# Nanobody substitutions against a DUF7793 protein

The target was a DUF7793 domain-containing protein from Flavobacteriaceae.

Target sequence: MDYDYENKYAGYKLRDRILYITFKKSLNITYDVARKLVQDRLRFQSFSNFDVICDISDVKSIQSEARTYLSTYGSNLLANVALVSTNATVYTMALFYIRINNPKAPTRLFKSINEAIDYIKSIKKL

Starting nanobody, numbered sequentially along the chain: QWQLVESGGGLVQAGGSLRLSCTASGFTSSIEIMGWYRQTAGNEREWVALINSGGIKIYADSVKGRFTISRDNAKNTVYLQMNSLKPEDTAVYYCTADRRTGRYGEFDQYWGQGTPVTVSS

Computed backbone of the complex, before any changes:
């Protein structure tokens, strides 16, 4: 997969005005990892607001402090967020995140990238 | 008509145990997440424990090691085994259920009426 930007933890790509983020294998999301992910995202976005499709399938774990950060300050410049997981355990972790932390950006969860794309297209108007 | 019916609350001495249960009925499709929140007077509800249909669990830090959540999918029933109870566990305990309802990842959240738990010192 060709990314427009990549760090140790994720790849970032803009396509058709949607920000795609893919987390790398076996990622443990600590508070410091979450801060780096968001700092790089904000710079990559050039302070523009985007709908986001985020593939979290390969995430291994996430700290409570990281969930709090991502749901509050880490949601800056996100319009609508579609999380994607093909991994059942990760899917469940994401459901818990949404239920417990109530992220500031509207967040939905999908089992496939195609469902997430369909959702984002359904909420966009020409 | 859906229902969430809690039972098992009551008065118990510190160090004691209680087992809460909650049975869901009247839902037209499977329930993805069940669990427990609690509320003390003058405070917002706080999550206690959640469990999905596959048995994956999460606990609030304040109850880890003392409380155990479990689920019987055939009975649509969630349990909360509360051990080593402390006076700060005194609260109204609410059963919750989340059910997926739409094509775009929508979930409906349902709440029981609550069951009071009092832990005396």
């Amino acid at each position: 997969m060709d990314y427009d930007y990549e760090n140790k933890y994720a790849g970032y790509k803009l396509r058709d005005r949607i920000l795609y983020i893919t987390f790398k294998k076996s990622l443990n999301i600590t508070y410091d990892v979450a801060r780096k992910l968001v700092q790089d995202r904000l710079r990559f976005q050039s302070f523009s607001n985007f709908d986001v499709i985020c593939d979290i399938s390969d995430v291994k774990s996430i700290q409570s402090e990281a969930r709090t950060y991502l749901s509050t300050y880490g949601s800056n410049l996100l319009a609508n967020v579609a999380l994607v997981s093909t991994n059942a355990t990760v899917y469940t972790m994401a459901l818990f995140y949404i239920r417990i932390n109530n992220p500031k950006a509207p967040t939905r969860l999908f089992k496939s990238i195609n469902e997430a794309i369909d959702y984002i297209k359904s909420i966009k108007k020409l | 008509q859906w229902q969430l019916v809690e039972s098992g609350g009551g008065l118990v001495q510190a160090g004691g145990s209680l087992r809460l249960s909650c049975t869901a009925s009247g839902f037209t499709s499977s329930i993805e997440i069940m669990g427990w929140y609690r509320q003390t007077a003058g405070n917002e509800r706080e999550w206690v424990a959640l469990i999905n249909s596959g048995g994956i669990k999460i606990y609030a830090d304040s109850v880890k090691g003392r409380f155990t959540i479990s689920r019987d999918n055939a009975k649509n029933t969630v349990y909360l085994q509360m051990n080593s109870l402390k006076p700060e566990d005194t609260a109204v305990y609410y059963c919750t259920a989340d059910r997926r309802t739409g094509r775009y990842g929508e979930f409906d959240q349902y709440w029981g009426q609550g069951t009071p738990v009092t832990v005396s010192s």

Every structure and effect described here came from computational prediction of the interface, and none was measured.

## Around target Arg99 and the neighbouring helix surface

Against the target, the Gln109Arg variant was predicted to perform better than the starting nanobody. Gln109, in the binder's CDR3, had rested against target Arg99, whereas the arginine formed a hydrogen bond to that residue's backbone. Binder Asp61, in the framework, also gained a hydrogen bond to target Ser64, close to the target's acidic Glu65. These gains presumably outweighed the proximity of like charges and the loss of binder Thr96's hydrogen bond to target Arg99. This became the working design.

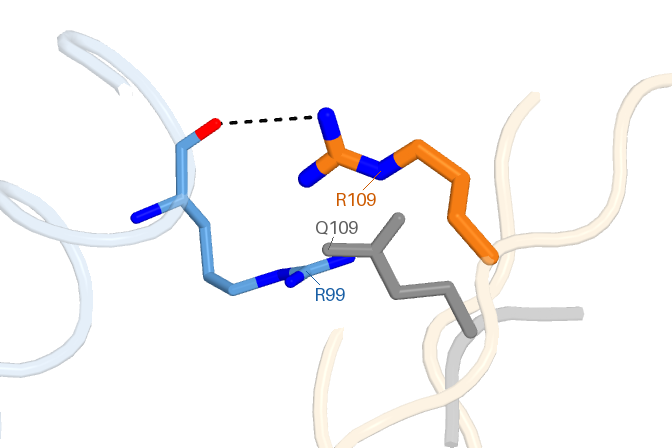
Gln109Arg beside target Arg99, with the old side chain in gray, the new one in orange and the target in blue. Throughout, dashed lines are the polar contacts of just the one model drawn; the discussion ignores those that don't recur across predictions.

With Asp98Asn, the binder was expected to bind less tightly. Asp98, also in CDR3, had formed a salt bridge with target Arg99. Asparagine, similar in shape but neutral, stayed against the arginine without that pairing, which suggested that the charge mattered. Binder Asp61 also lost its bond to target Ser64.

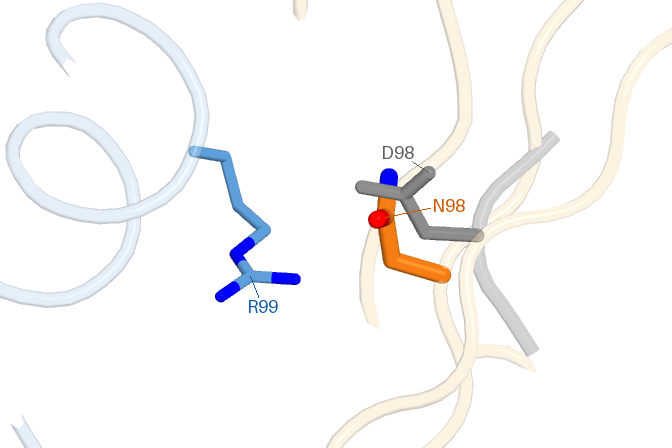
Asp98Asn next to target Arg99.

Introduced into the working design, Ile58Lys produced a predicted loss in binding. This CDR2 isoleucine had lain against Met93, Phe96 and Ile100 on the target's helical surface. Lysine kept the latter two but lost Met93 and brought its positive charge near target Arg67, probably a poor exchange for a hydrophobic contact.

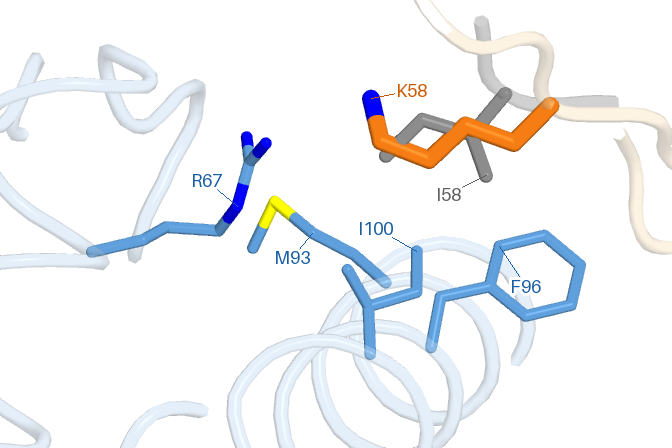
Ile58Lys among target Arg67, Met93, Phe96 and Ile100.

Together, Lys57Ile and Arg109Ala made the modelled binding weaker. Binder position 57, in CDR2, only grazed target Phe96 with either side chain. Alanine at 109 gave up the hydrogen bond to the backbone of target Arg99, and renewed contacts to that residue from binder Tyr37 and Thr96 apparently did not compensate. Removing the arginine seemed the likelier cause, although neither substitution was tested alone.

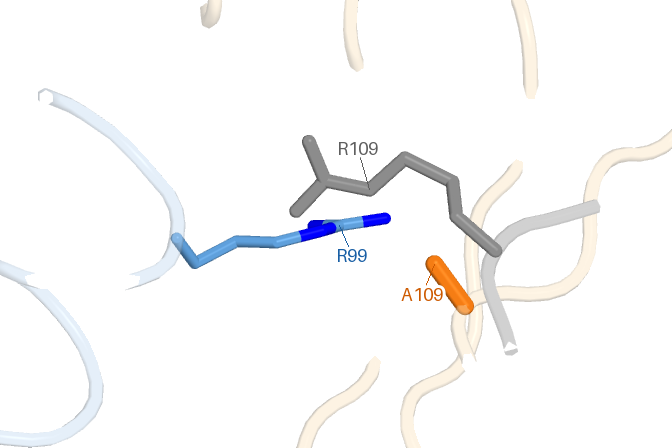
Arg109Ala beside target Arg99.

Phe107Tyr amounted to a predicted improvement. The CDR3 phenylalanine had leaned on target Leu95; tyrosine kept that contact and extended to target Arg99, while binder Tyr104 regained contact with target Ser122. A ring with a polar tip plausibly suited a site between a leucine and an arginine. Tyr107 joined Arg109 in the working design.

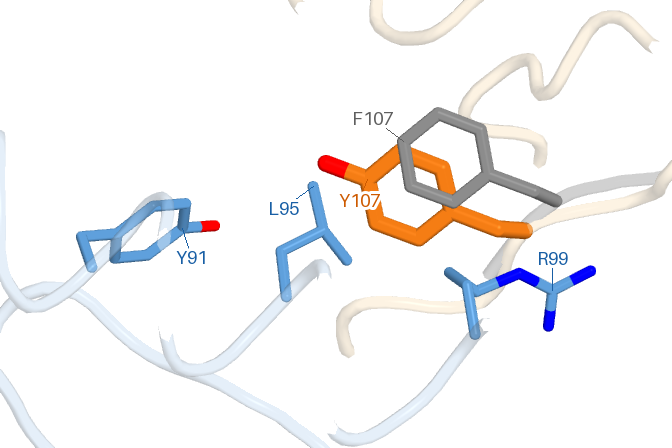
Phe107Tyr with target Tyr91, Leu95 and Arg99.

## The three CDRs over target Leu95 to Ile100

Relative to the working design, Leu50Asn sharply lowered the predicted affinity. Leu50, in CDR2, had covered target Phe96 and Ile100. The asparagine variant could not be placed reliably on the target, so there were no new contacts to interpret, but a polar amide would be expected to suit that oily surface poorly.

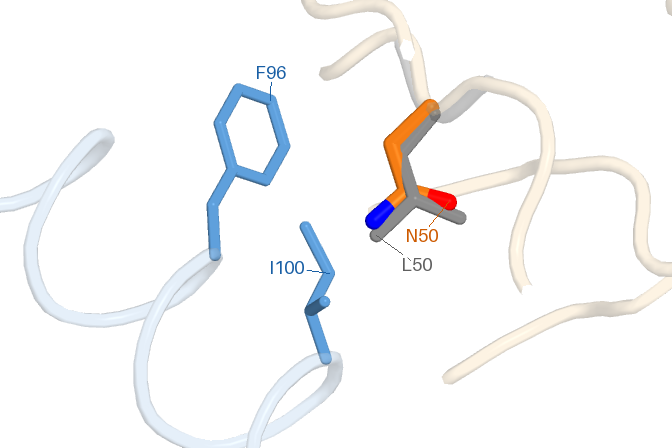
Leu50Asn laid onto the earlier design's pose, with target Phe96 and Ile100.

The variant combining Asp108Tyr and Arg109Glu was predicted to perform far worse than the working design. Binder Asp108, in CDR3, had only brushed target Arg99, and tyrosine found no consistent partner. Glu109 traded the bond to the backbone of target Arg99 for a salt bridge with its side chain. Elsewhere, binder Asn52 lost target Phe96, and binder Asp61 lost its bond to target Ser64. An attractive charge pair thus did not ensure a better interface, though either substitution could have caused the loss.

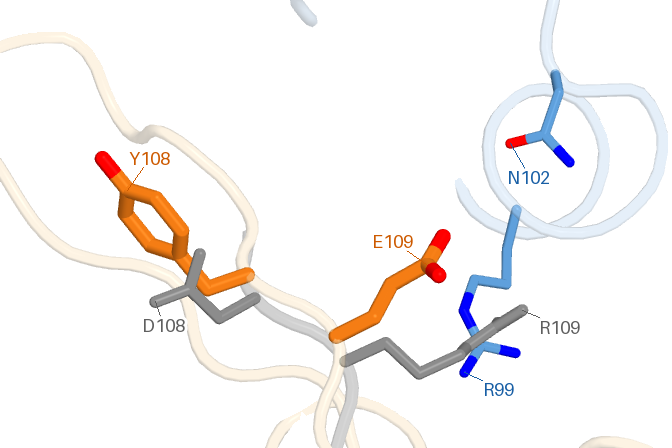
Arg109Glu and Asp108Tyr near target Arg99 and Asn102.

With Ile33Val, the binder was expected to bind much less tightly. Ile33, in CDR1, had sat against target Leu95 and Phe96. The nanobody shifted, leaving valine against target Phe47 and breaking the hydrogen bonds from binder Asn52 to target Thr92 and from binder Tyr104 to target Arg108. Valine is only one carbon smaller, so the original pose may have depended on filling this spot closely.

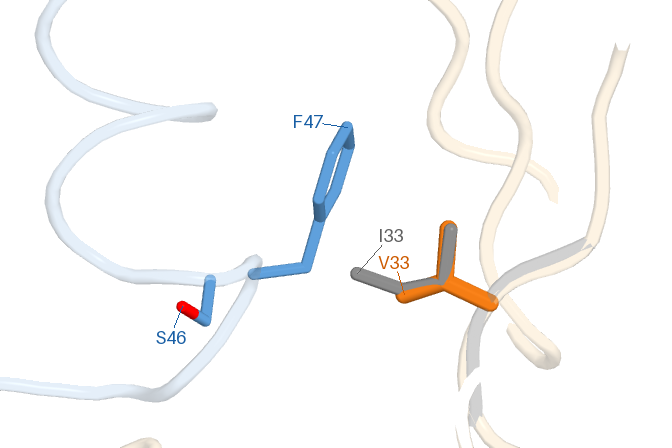
Ile33Val with target Ser46 and Phe47, the old binder laid onto the new pose.

Placed in the working design, Asp98Tyr produced a large loss in computed binding. It replaced the binder's salt-bridging partner for target Arg99 with a bulky neutral ring, and no dependable arrangement of the complex emerged. As with asparagine, the missing charge was a likely factor, and the extra bulk may have deepened the loss.

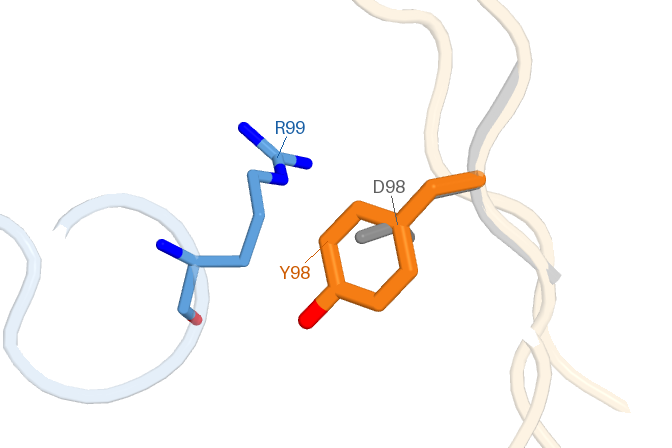
Asp98Tyr superimposed on the earlier design's pose, beside target Arg99.

Tyr107Trp with Asp108Tyr made predicted binding much weaker. Tryptophan met target Leu95 and Arg99 as tyrosine had, and binder position 108 remained marginal. Binder Asn52 lost target Phe96 and binder Tyr104 lost target Phe110, but the contacts at the substituted sites hardly explained so large a drop. Both variants containing Asp108Tyr had fared badly, which cast suspicion on it without isolating it.

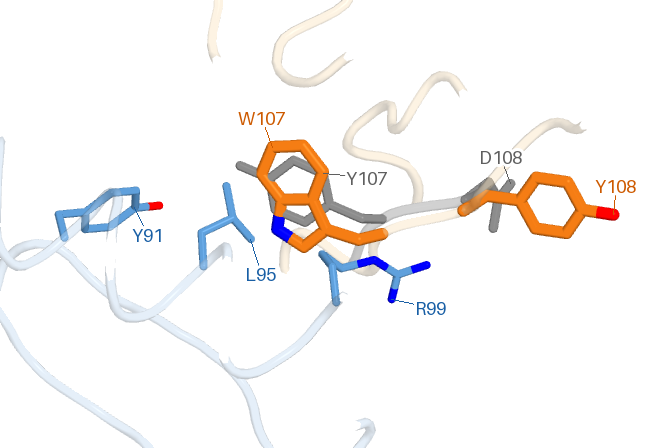
Tyr107Trp and Asp108Tyr with target Tyr91, Leu95 and Arg99.

## CDR2 around target Phe96

For Leu50Met with Asn52Ser, the prediction was an improvement. Methionine kept leucine's contacts with target Phe96 and Ile100 and also reached target Arg99. Serine gave up asparagine's hydrogen bond to target Thr92 and only skimmed that residue and Phe96, while binder Ile56 gained contact with target Thr89. The longer, flexible hydrophobic chain at 50 was a plausible source of the gain, but the smaller residue at 52 might also have let the loop settle. Both were carried into the working design.

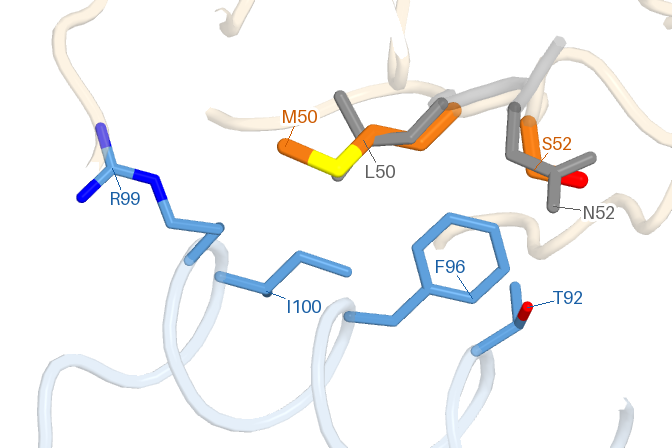
Leu50Met and Asn52Ser with target Thr92, Phe96, Arg99 and Ile100.

With this working design as the baseline, Ile58Lys lowered the predicted affinity. Isoleucine had contacted target Phe96 and Ile100; lysine retained only Phe96 and again approached target Arg67. Changing the nearby CDR2 residues had apparently made the site no more hospitable to a positive charge.

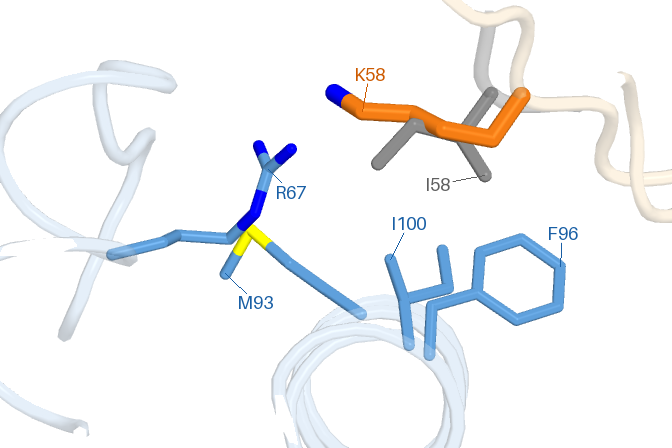
Ile58Lys beside target Arg67, Met93, Phe96 and Ile100.

Against the target, the form carrying Ile51Met and Ser52Thr was predicted to do worse than the working design. Binder position 51 went from a glancing contact with target Phe96 to no steady partner, while threonine engaged Phe96 more fully than serine had. However, binder Ile33 lost that same ring, binder Ile56 lost target Thr89, and binder Tyr104 lost its backbone hydrogen bond to target Arg108. The pair may have disturbed how the nanobody was seated.

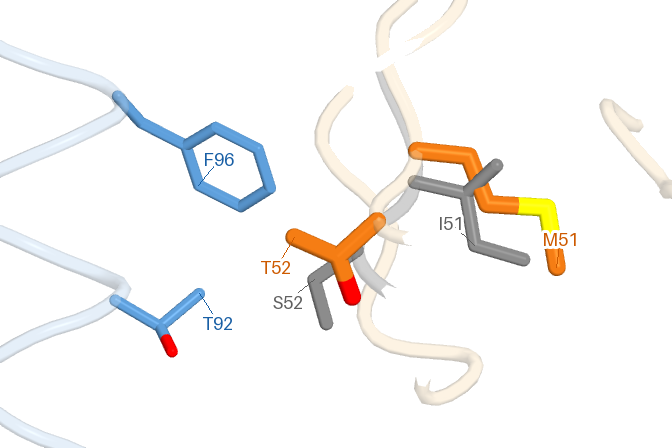
Ser52Thr and Ile51Met near target Thr92 and Phe96.

## The CDR3 aromatics and the target strand

With Tyr104Phe and Tyr107Trp, the binder was expected to bind about as tightly as before. Phe104 preserved the backbone hydrogen bond to target Arg108 and the packing against target Phe110, Tyr119 and Ser122, so the hydroxyl appeared dispensable. Trp107 still met target Leu95 and Arg99. Its apparent tolerance here pointed further to Asp108Tyr as the trouble in the earlier pairing, although the backgrounds differed. The working design kept both tyrosines.

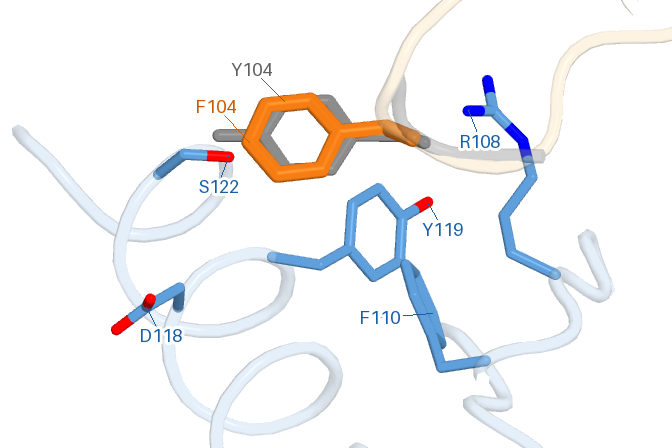
Tyr104Phe among target Arg108, Phe110, Asp118, Tyr119 and Ser122.

## CDR2 against target Phe96 and Ile100

Introducing Ile58Pro into the working design produced a large predicted loss in binding. Proline touched target Phe96 and Ile100 as isoleucine had, and the loss of binder Met50's contact with target Arg99 seemed too little to explain the result. Proline restricts the backbone and lacks an amide hydrogen, so it may have strained this end of CDR2.

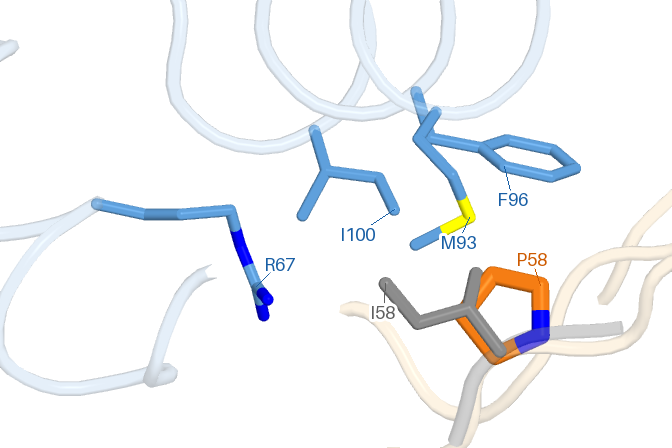
Ile58Pro with target Arg67, Met93, Phe96 and Ile100.

Met50Trp made the computed binding far weaker. Tryptophan kept methionine's contacts with target Phe96, Arg99 and Ile100 and added target Leu95. Binder Trp47 and Tyr107 also gained interactions, but binder Ile33 and Ile56 came away from target Phe96, and binder Ile58 from target Ile100. The large indole probably crowded these isoleucines off the helix.

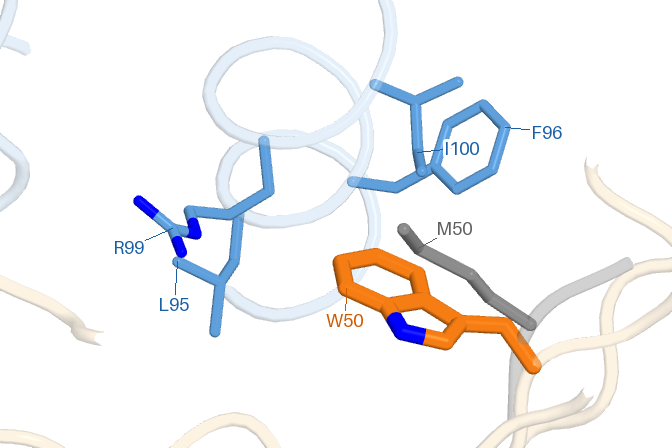
Met50Trp against target Leu95, Phe96, Arg99 and Ile100.

## The interface as a whole

The best design carried Leu50Met, Asn52Ser, Phe107Tyr and Gln109Arg. It was predicted to bind far better than the starting nanobody, with a confidently modelled interface.

Final sequence: QWQLVESGGGLVQAGGSLRLSCTASGFTSSIEIMGWYRQTAGNEREWVAMISSGGIKIYADSVKGRFTISRDNAKNTVYLQMNSLKPEDTAVYYCTADRRTGRYGEYDRYWGQGTPVTVSS

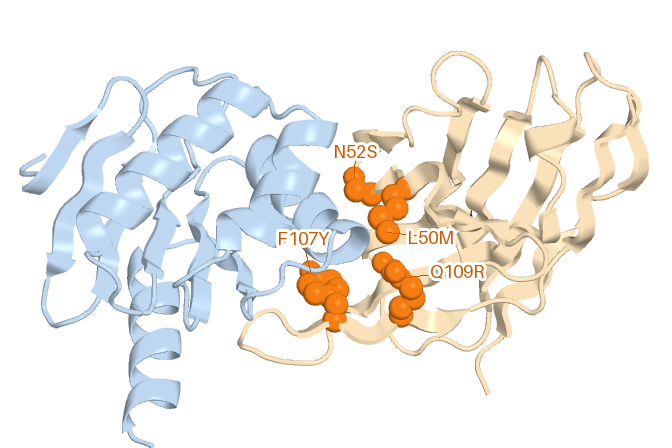
The final complex, with the target in pale blue, the binder in pale orange and side chains that differ from the start as orange spheres.

The predictions favored closely fitted hydrophobic cover for target Leu95, Phe96 and Ile100, supplied by binder Ile33, Trp47, Ile56, Ile58 and a flexible Met50, the last accompanied by Ser52. Around target Arg99, they favored an acidic residue at binder position 98, tyrosine over phenylalanine at 107, and an arginine at 109 able to reach the target backbone. At the strand, the favored design placed an aromatic ring at binder position 104, with a backbone hydrogen bond to target Arg108, and paired binder Glu106 with that same arginine.

On the binder, the predictions argued against shortening Ile33, putting a polar amide or a bulky ring at 50, placing lysine or proline at 58, neutralizing Asp98 and, less certainly, putting tyrosine at 108. They favored side chains that added contact while leaving the isoleucines seated on the target helix.